# A helical minibinder against an Arabidopsis lyrata NYN domain-containing protein

Our starting design was a 68-residue minibinder that laid two helices against a largely helical face of an NYN domain-containing protein from Arabidopsis lyrata subsp. lyrata. All the structures and outcomes here came from computation, and none from experiment.

Target: MAMDNPFFCRISLYLLLEIVYWANTKVFVDVDDCPIPNGLDTRELLVNIKTSLENQGYFGRVTVNFYGRRDRTECITQLLDVNIFNTFPGTIAQRRTRIFIDLLYRATETYKPQNFLIIMGDISNHKGFLKSIHKLKSKRRFNFLLAQPHKASEELHDAVSTEWLWESLTAGGGPINNLSESAQQF

Starting binder: MSKKDRIREEINKRIEALFNIFVDLPPSDDKDEYRRLMKRYLKAKEEDELAEILKKLSALLAKVRAQM

Modelled complex:
Amino acid sequence: MAMDNPFFCRISLYLLLEIVYWANTKVFVDVDDCPIPNGLDTRELLVNIKTSLENQGYFGRVTVNFYGRRDRTECITQLLDVNIFNTFPGTIAQRRTRIFIDLLYRATETYKPQNFLIIMGDISNHKGFLKSIHKLKSKRRFNFLLAQPHKASEELHDAVSTEWLWESLTAGGGPINNLSESAQQF
Amino acid sequence: MSKKDRIREEINKRIEALFNIFVDLPPSDDKDEYRRLMKRYLKAKEEDELAEILKKLSALLAKVRAQM
């Protein structure tokens, strides 16, 4: 017999998976900051994002909101798990505020664990957004993931559980390792 | 900075303050009103509608603070 009761082991693993790995992931993409690679259709992009998430243990359902100008979003196919927002004012600040408000709205809708994957340019200077990330993390049912075209600041990297380069995420690749020994040898 | 942009900044402050109150609270009529006002704000384009949203968010914030 295993050291523990087999039913107890399965129940314990199930509870852990429910809390950390079975939580759904809501993805917010600023397509103006993070353009979709040429030749990659919406279904392929979703498969690649799901692959990257699953390789890091995030197995829940993935839904994606795309935000951007009409000319940047016209290549995106409306699907069941895809929402497209391209009719709001188009400044960088207004897009980021729209994403921020949508994230807050989603956070007030659910009482279950939720992952948020934020895909946009550097938000280090958006104090309200950063404050809300820290506030939501303190509730212990929200987890934050990040992808940007370039490595995030150390502060932002340390605020999220996992960071990808956008290029890697669109290819189903692995996350950034900011503890690289070669970077520290300078 | 435009008058619309100043109103939007004030709306964003109220949304953040109400968010910090509501995020872990159970369903309520006030929480539903907050979500409805956020949805209205995301669609609003004109100064008069923005001003009305700010007025309603300010009243909601005052109401919920008085109950704490």
């Amino acid at each position: 017999m295993a050291m523990d009761n087999p039913f107890f082991c399965r129940i314990s693993l199930y509870l852990l998976l429910e809390i950390v790995y079975w939580a759904n992931t809501k993805v917010f993409v600023d397509v103006d900051d993070c353009p979709i690679p040429n030749g990659l259709d919406t279904r392929e992009l979703l498969v690649n994002i799901k692959t990257s998430l699953e390789n890091q243990g995030y197995f829940g359902r993935v839904t994606v909101n795309f935000y951007g100008r009409r000319d940047r979003t016209e290549c995106i196919t409306q699907l069941l798990d895809v929402n497209i927002f391209n009719t709001f004012p188009g400044t960088i600040a207004q897009r980021r505020t729209r994403i921020f408000i949508d994230l807050l709205y989603r956070a007030t809708e659910t009482y279950k664990p939720q992952n948020f994957l934020i895909i946009m340019g550097d938000i280090s200077n958006h104090k309200g957004f950063l404050k809300s990330i820290h506030k939501l993390k303190s509730k212990r049912r929200f987890n934050f993931l990040l992808a940007q075209p370039h490595k995030a600041s150390e502060e932002l990297h340390d605020a999220v559980s996992t960071e990808w380069l956008w290029e890697s995420l669109t290819a189903g690749g692995g996350p950034i390792n900011n503890l690289s020994e070669s970077a520290q040898q300078f | 900075m435009s008058k619309k942009d100043r109103i939007r900044e004030e709306i964003n402050k109220r949304i953040e303050a109400l968010f910090n109150i509501f995020v872990d609270l159970p369903p309520s009529d006030d929480k539903d009103e907050y979500r409805r006002l956020m949805k209205r704000y995301l669609k609003a384009k004109e100064e008069d509608e923005l001003a009305e949203i700010l007025k309603k968010l300010s009243a909601l914030l005052a109401k919920v603070r008085a109950q704490m």

On the binder's first helix, Phe19 rested against the target's Leu104, Ala107, Thr108 and Leu136, while Glu16 and Asp24 paired with target lysines. The second helix ran along the target's Arg98, Ile101, Tyr105 and Tyr111. Every swap was in the binder, and each variant was compared with the reference, the best design up to then.

## K39V and L42W

Lys39 lay against the target's Tyr105, and Leu42 against its Arg98 and Ile101. The models suggested that K39V with L42W might render the binder less potent. No reliable bound arrangement emerged. Tryptophan may have been too bulky, or valine too short and poor at supporting a helix.

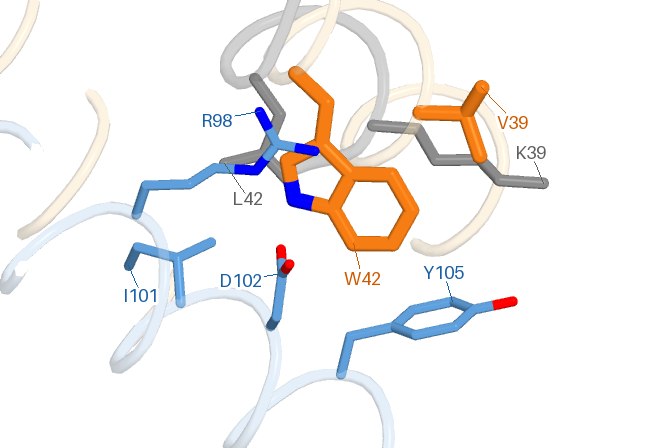
L42W and K39V beside Arg98, Ile101, Asp102 and Tyr105, with old side chains gray, new ones orange and target residues blue. Dashes in these pictures mark polar contacts in a single prediction; the text goes by what most predictions agree on, which may be fewer bonds.

## I15W

Ile15 touched the target's Ile101. In predicted binding, I15W against the reference gave a large advantage to the reference. The variant could not be placed with any certainty, perhaps because the broad indole ring held the helices apart.

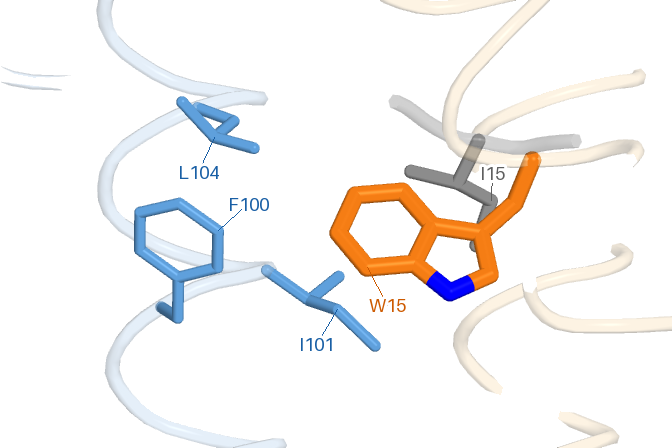
I15W near the target's Phe100, Ile101 and Leu104.

## V23F and K39Y

Val23 hydrogen-bonded to the target's Arg141 through the backbone, and Lys39 leaned on its Tyr105. V23F with K39Y was classed as affinity-reducing in the prediction. Phe23 reached the target's Lys135, Leu136, Lys139 and Phe142, but Tyr39 found no lasting partner, and the binder's Lys31 lost its hydrogen bond to Tyr111. Gains on one helix apparently failed to cover losses on the other.

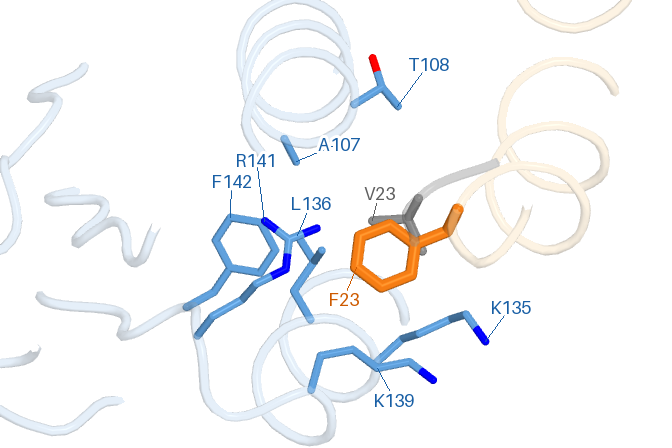
V23F among the target's Lys135, Leu136, Lys139, Arg141 and Phe142.

## E10K and R35S

Glu10 had no regular partner on the target, while Arg35 lay on its Tyr105 and hydrogen-bonded to its Thr108 backbone. With E10K and R35S, the binder was expected to bind more strongly, and this became the reference. Lys10 stayed clear of the target, and Ser35 hydrogen-bonded to its Glu109. The binder's Tyr34, Met38 and Leu42 gained contacts, so the second helix may have settled closer, though neither swap was tested alone.

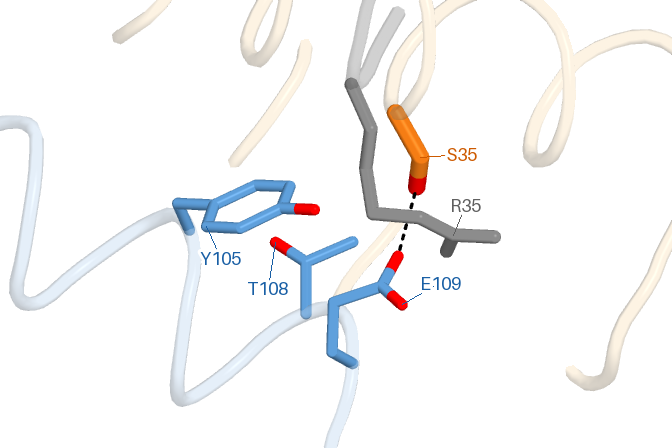
R35S beside the target's Tyr105, Thr108 and Glu109.

## R8K and I15V

Arg8 grazed the target's Pro89, and Ile15 sat on its Ile101. When evaluated, R8K with I15V neither helped nor hurt predicted binding appreciably, so the reference stayed. Both new residues kept the old partners. Position 15 seemed to accept a slightly smaller hydrophobic side chain far more readily than a much larger one.

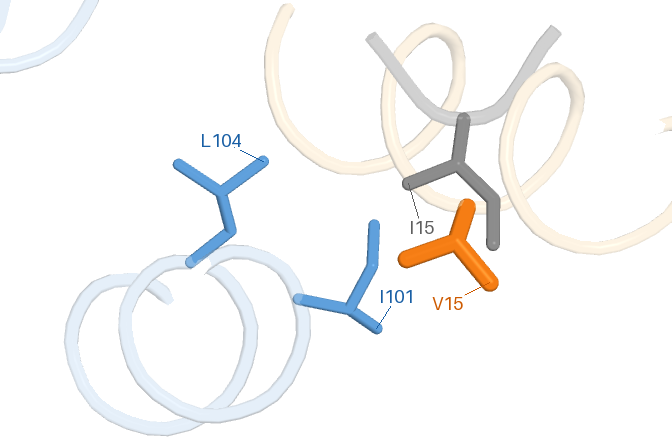
I15V beside the target's Ile101 and Leu104.

## P27E and Y41R

Pro27, in a binder loop, rested on the target's Tyr111, and Tyr41 covered its Ile101. Computed affinity after P27E and Y41R turned out far lower, with no dependable placement. Each swap put charge on a nonpolar contact, and losing proline may also have loosened the loop; either could have been responsible.

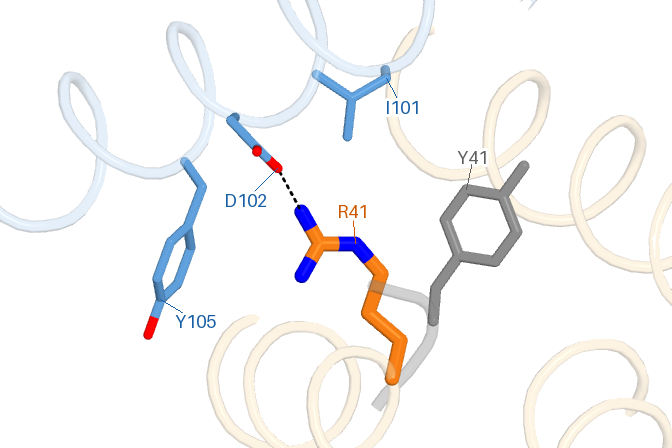
Y41R near the target's Ile101, Asp102 and Tyr105.

## F19M

Phe19 now lay against the target's Leu104 and Leu136. By the prediction, F19M might make the binder less potent. Met19 kept both leucines and added Thr108, but the second helix lost contacts with the target's Tyr105 and Glu109. A flexible chain probably filled this hydrophobic patch less well than a rigid ring.

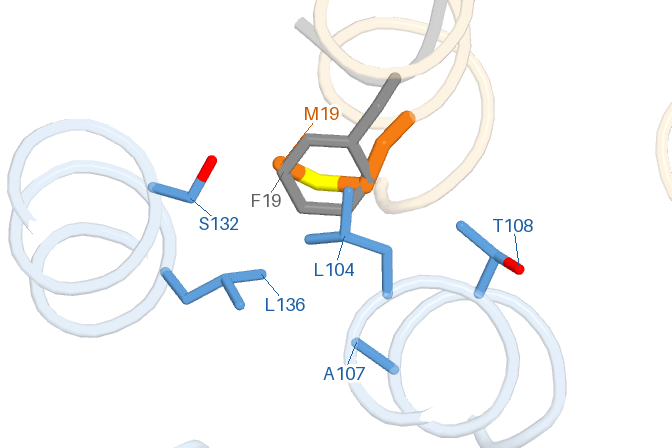
F19M among the target's Leu104, Thr108 and Leu136.

## L42Q

Leu42 touched the target's Arg98, Ile101, Asp102 and Tyr105. L42Q against the reference was roughly a tie in modelled binding, and was not kept. Gln42 met the target's Phe85 and hydrogen-bonded to its Asp102 and, through the backbone, Arg98. At this partly polar spot, hydrogen bonds plausibly made up for lost hydrophobic contact.

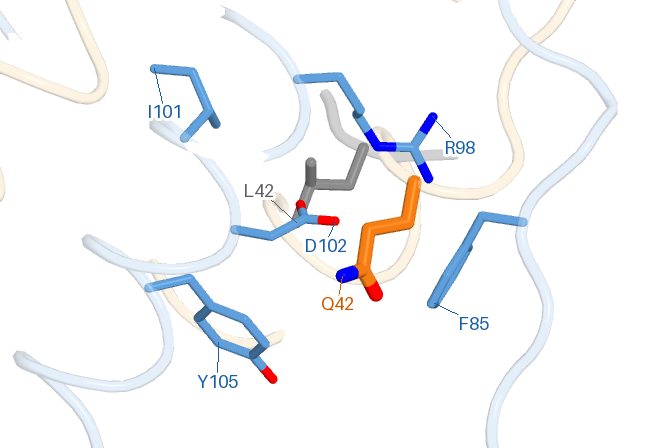
L42Q beside the target's Phe85, Arg98, Ile101, Asp102 and Tyr105.

## E16D and F19Y

Glu16 lay along the target's Phe100, and Phe19 against its Leu104 and Leu136. E16D with F19Y was predicted to be strongly affinity-reducing. No convincing complex formed. One swap shortened a side chain and the other brought a hydroxyl toward the leucines, and this variant could not separate them.

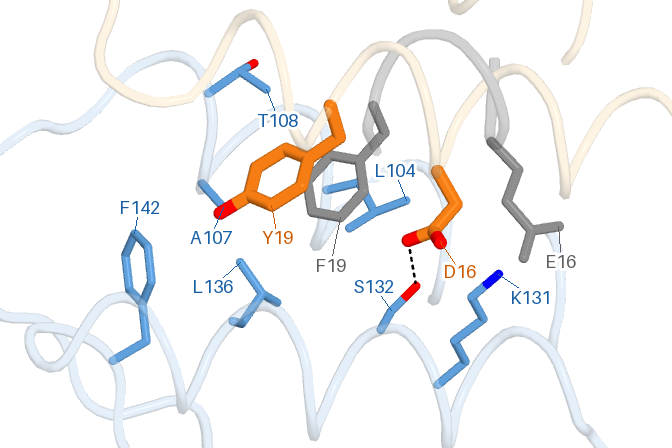
F19Y and E16D near the target's Leu104, Lys131, Ser132 and Leu136.

## F19Y

Next came F19Y alone, at the same contact with the target's leucines. So edited, the binder was expected to bind far less strongly, and again its position was uncertain. The hydroxyl was therefore enough, presumably because it lacked room or a hydrogen-bonding partner.

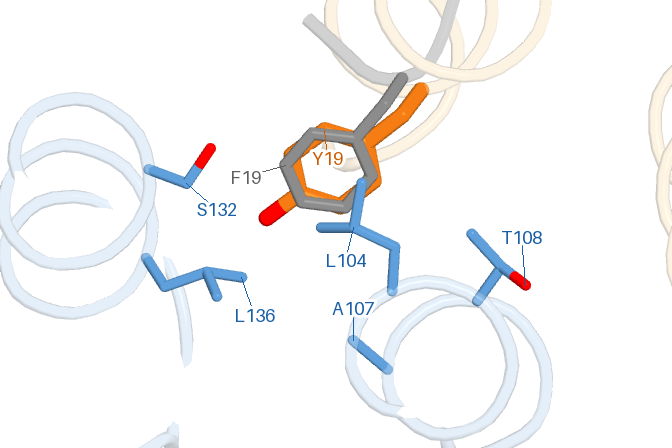
F19Y among the target's Leu104, Ser132 and Leu136.

## F19D

F19D replaced that ring, between the target's Leu104 and Leu136, with a short acid. It hurt computed binding badly and left no trustworthy complex. Stripping water from a carboxylate to bury it among leucines is costly, which likely explained the result.

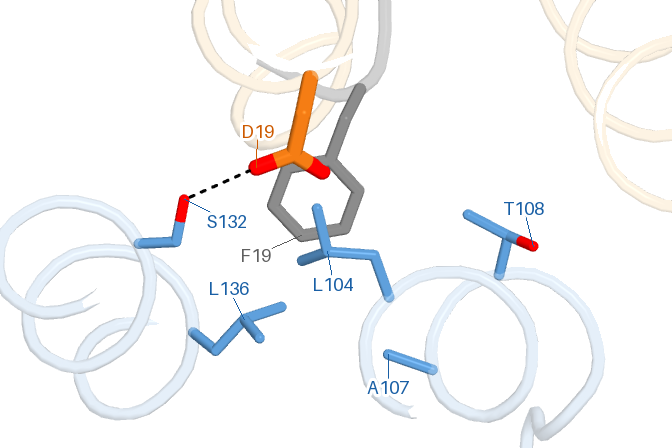
F19D among the target's Leu104, Ala107 and Leu136.

## K31Q

Lys31 lay against the target's Tyr111 and hydrogen-bonded to it. Predicted affinity after K31Q turned out far higher, making this the new reference. Gln31 kept the hydrogen bond, and the binder's Phe19, Phe22 and Val23 gained contacts with the target's Ser132, Arg140 and Lys139, respectively. Removing a positive charge near Arg140 may have eased repulsion.

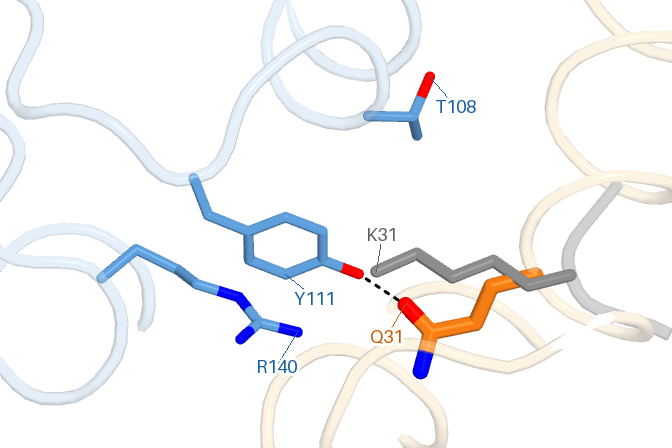
K31Q near the target's Thr108, Tyr111 and Arg140.

## N12Q and F19Y

Asn12 touched the target's Ile101, and Phe19 its Leu104, Ser132 and Leu136. N12Q with F19Y, the calculations suggested, might leave the binder far less potent. The variant had no well-defined seat. Tyrosine had already done this alone, so we learned little about Gln12.

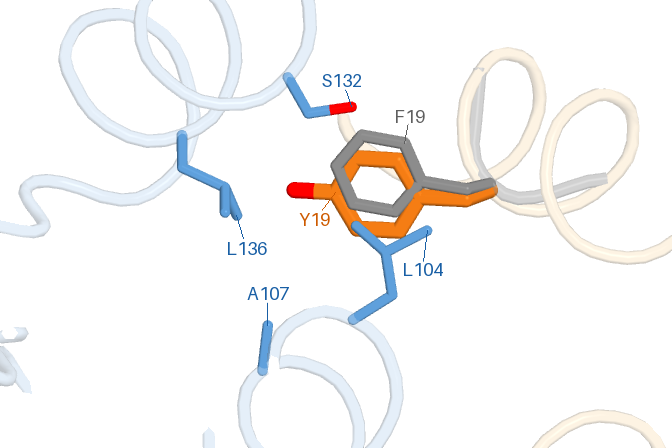
F19Y, with the variant overlaid on the earlier design's pose, near the target's Leu104, Ser132 and Leu136.

## L25Q

Leu25, in the loop, only brushed the target's Arg140. L25Q and the reference finished about level in predicted binding, and the reference stood. Gln25 made no persistent contact, suggesting there had been little to lose.

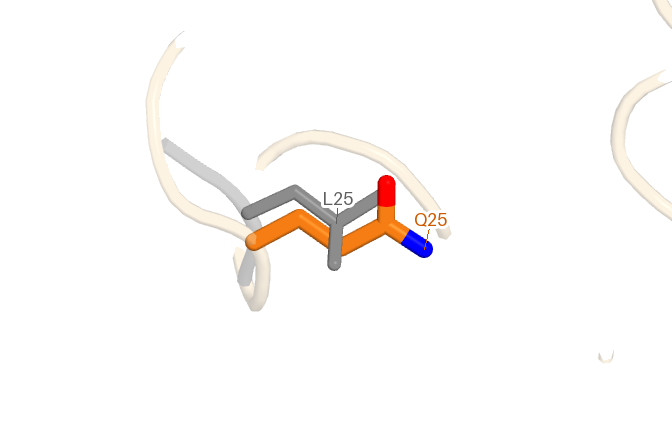
L25Q, with no target residue near enough to draw.

## E16N

Glu16 rested on the target's Phe100. The models marked E16N as sharply affinity-reducing. Asn16 merely skimmed the target's Phe100 and Ser132, and the binder's Asp24 lost its salt bridge to Lys135. Both reach and negative charge may have mattered on this lysine-rich flank.

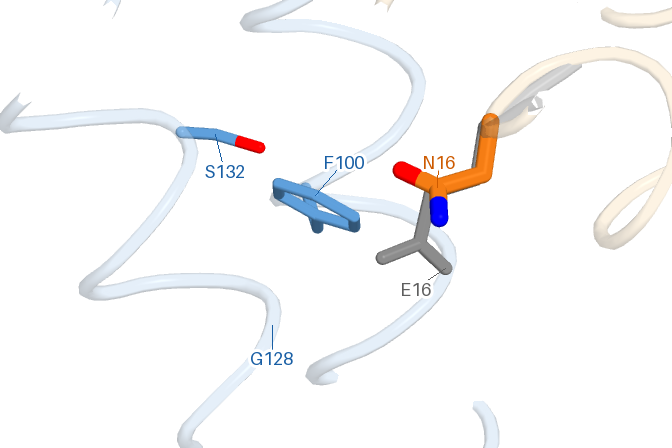
E16N near the target's Phe100, Gly128 and Ser132.

## F19L and K45S

Phe19 met the target's Leu104, Ser132 and Leu136, while Lys45 had no consistent partner. Given F19L and K45S, the binder was expected to bind much less strongly. Leu19 kept the same neighbors, but the binder's Glu16 and Phe22 lost their holds on Phe100 and Arg140. Losing the ring seemed the likelier cause, although Ser45 could not be excluded.

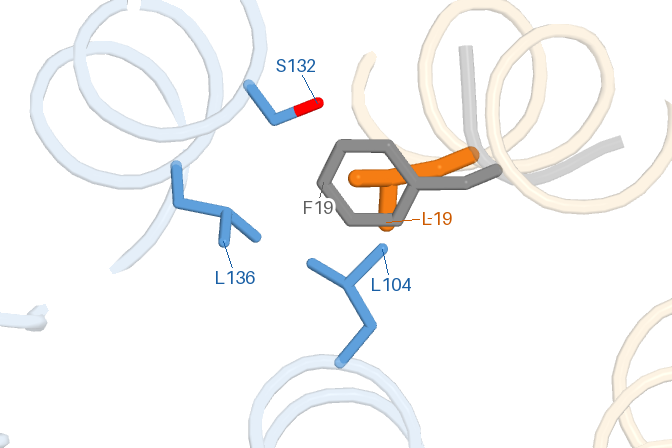
F19L among the target's Leu104, Ser132 and Leu136.

## N20D and S35R

Asn20 hydrogen-bonded to the target's Lys135 through the backbone, and Ser35 by now bonded to its Thr108. Evaluated together, N20D and S35R helped predicted binding, and both were kept. Asp20 formed salt bridges with the target's Lys131 and Lys135, while the restored Arg35 lay on its Tyr105 and Thr108. Charge pairing was a plausible reason, but the credit could not be divided.

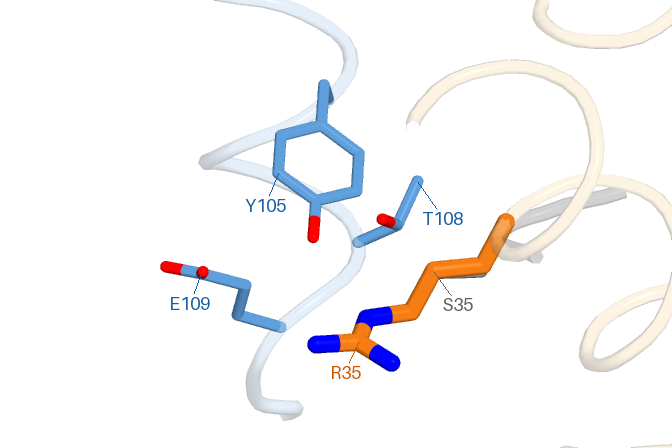
S35R beside the target's Tyr105, Thr108 and Glu109.

## What the predictions favored

That variant was the best overall, with a confidently modelled interface and far stronger predicted binding than the start. It carried E10K, N20D and K31Q, with position 35 back at arginine.

Final binder: MSKKDRIREKINKRIEALFDIFVDLPPSDDQDEYRRLMKRYLKAKEEDELAEILKKLSALLAKVRAQM

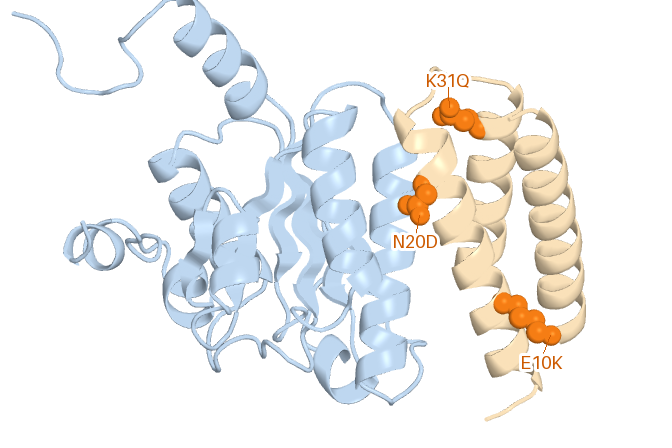
The whole final complex, with the target pale blue, the binder pale orange and side chains that differ from the start as orange spheres.

At the center, the predictions favored phenylalanine at binder position 19, against the target's Leu104 and Leu136, and a compact hydrophobic residue at 15, against its Ile101. Around these, they favored glutamate at 16 along Phe100, and neutral glutamine at 31 bonding to Tyr111. The best design also set aspartates at 20 and 24 against the target's Lys131, Lys135 and Lys139, and covered its Tyr105 with Arg35, Met38, Lys39 and Leu42.

Binder positions 25 and 42 tolerated glutamine, and both serine and arginine at 35 appeared in improved variants. Pro27, Val23, Lys39 and Tyr41 looked worth keeping, though they were only changed in pairs. Above all, the predictions argued against bulk at 15, a shorter, neutral residue at 16, and replacing the ring at 19 or adding even a hydroxyl to it.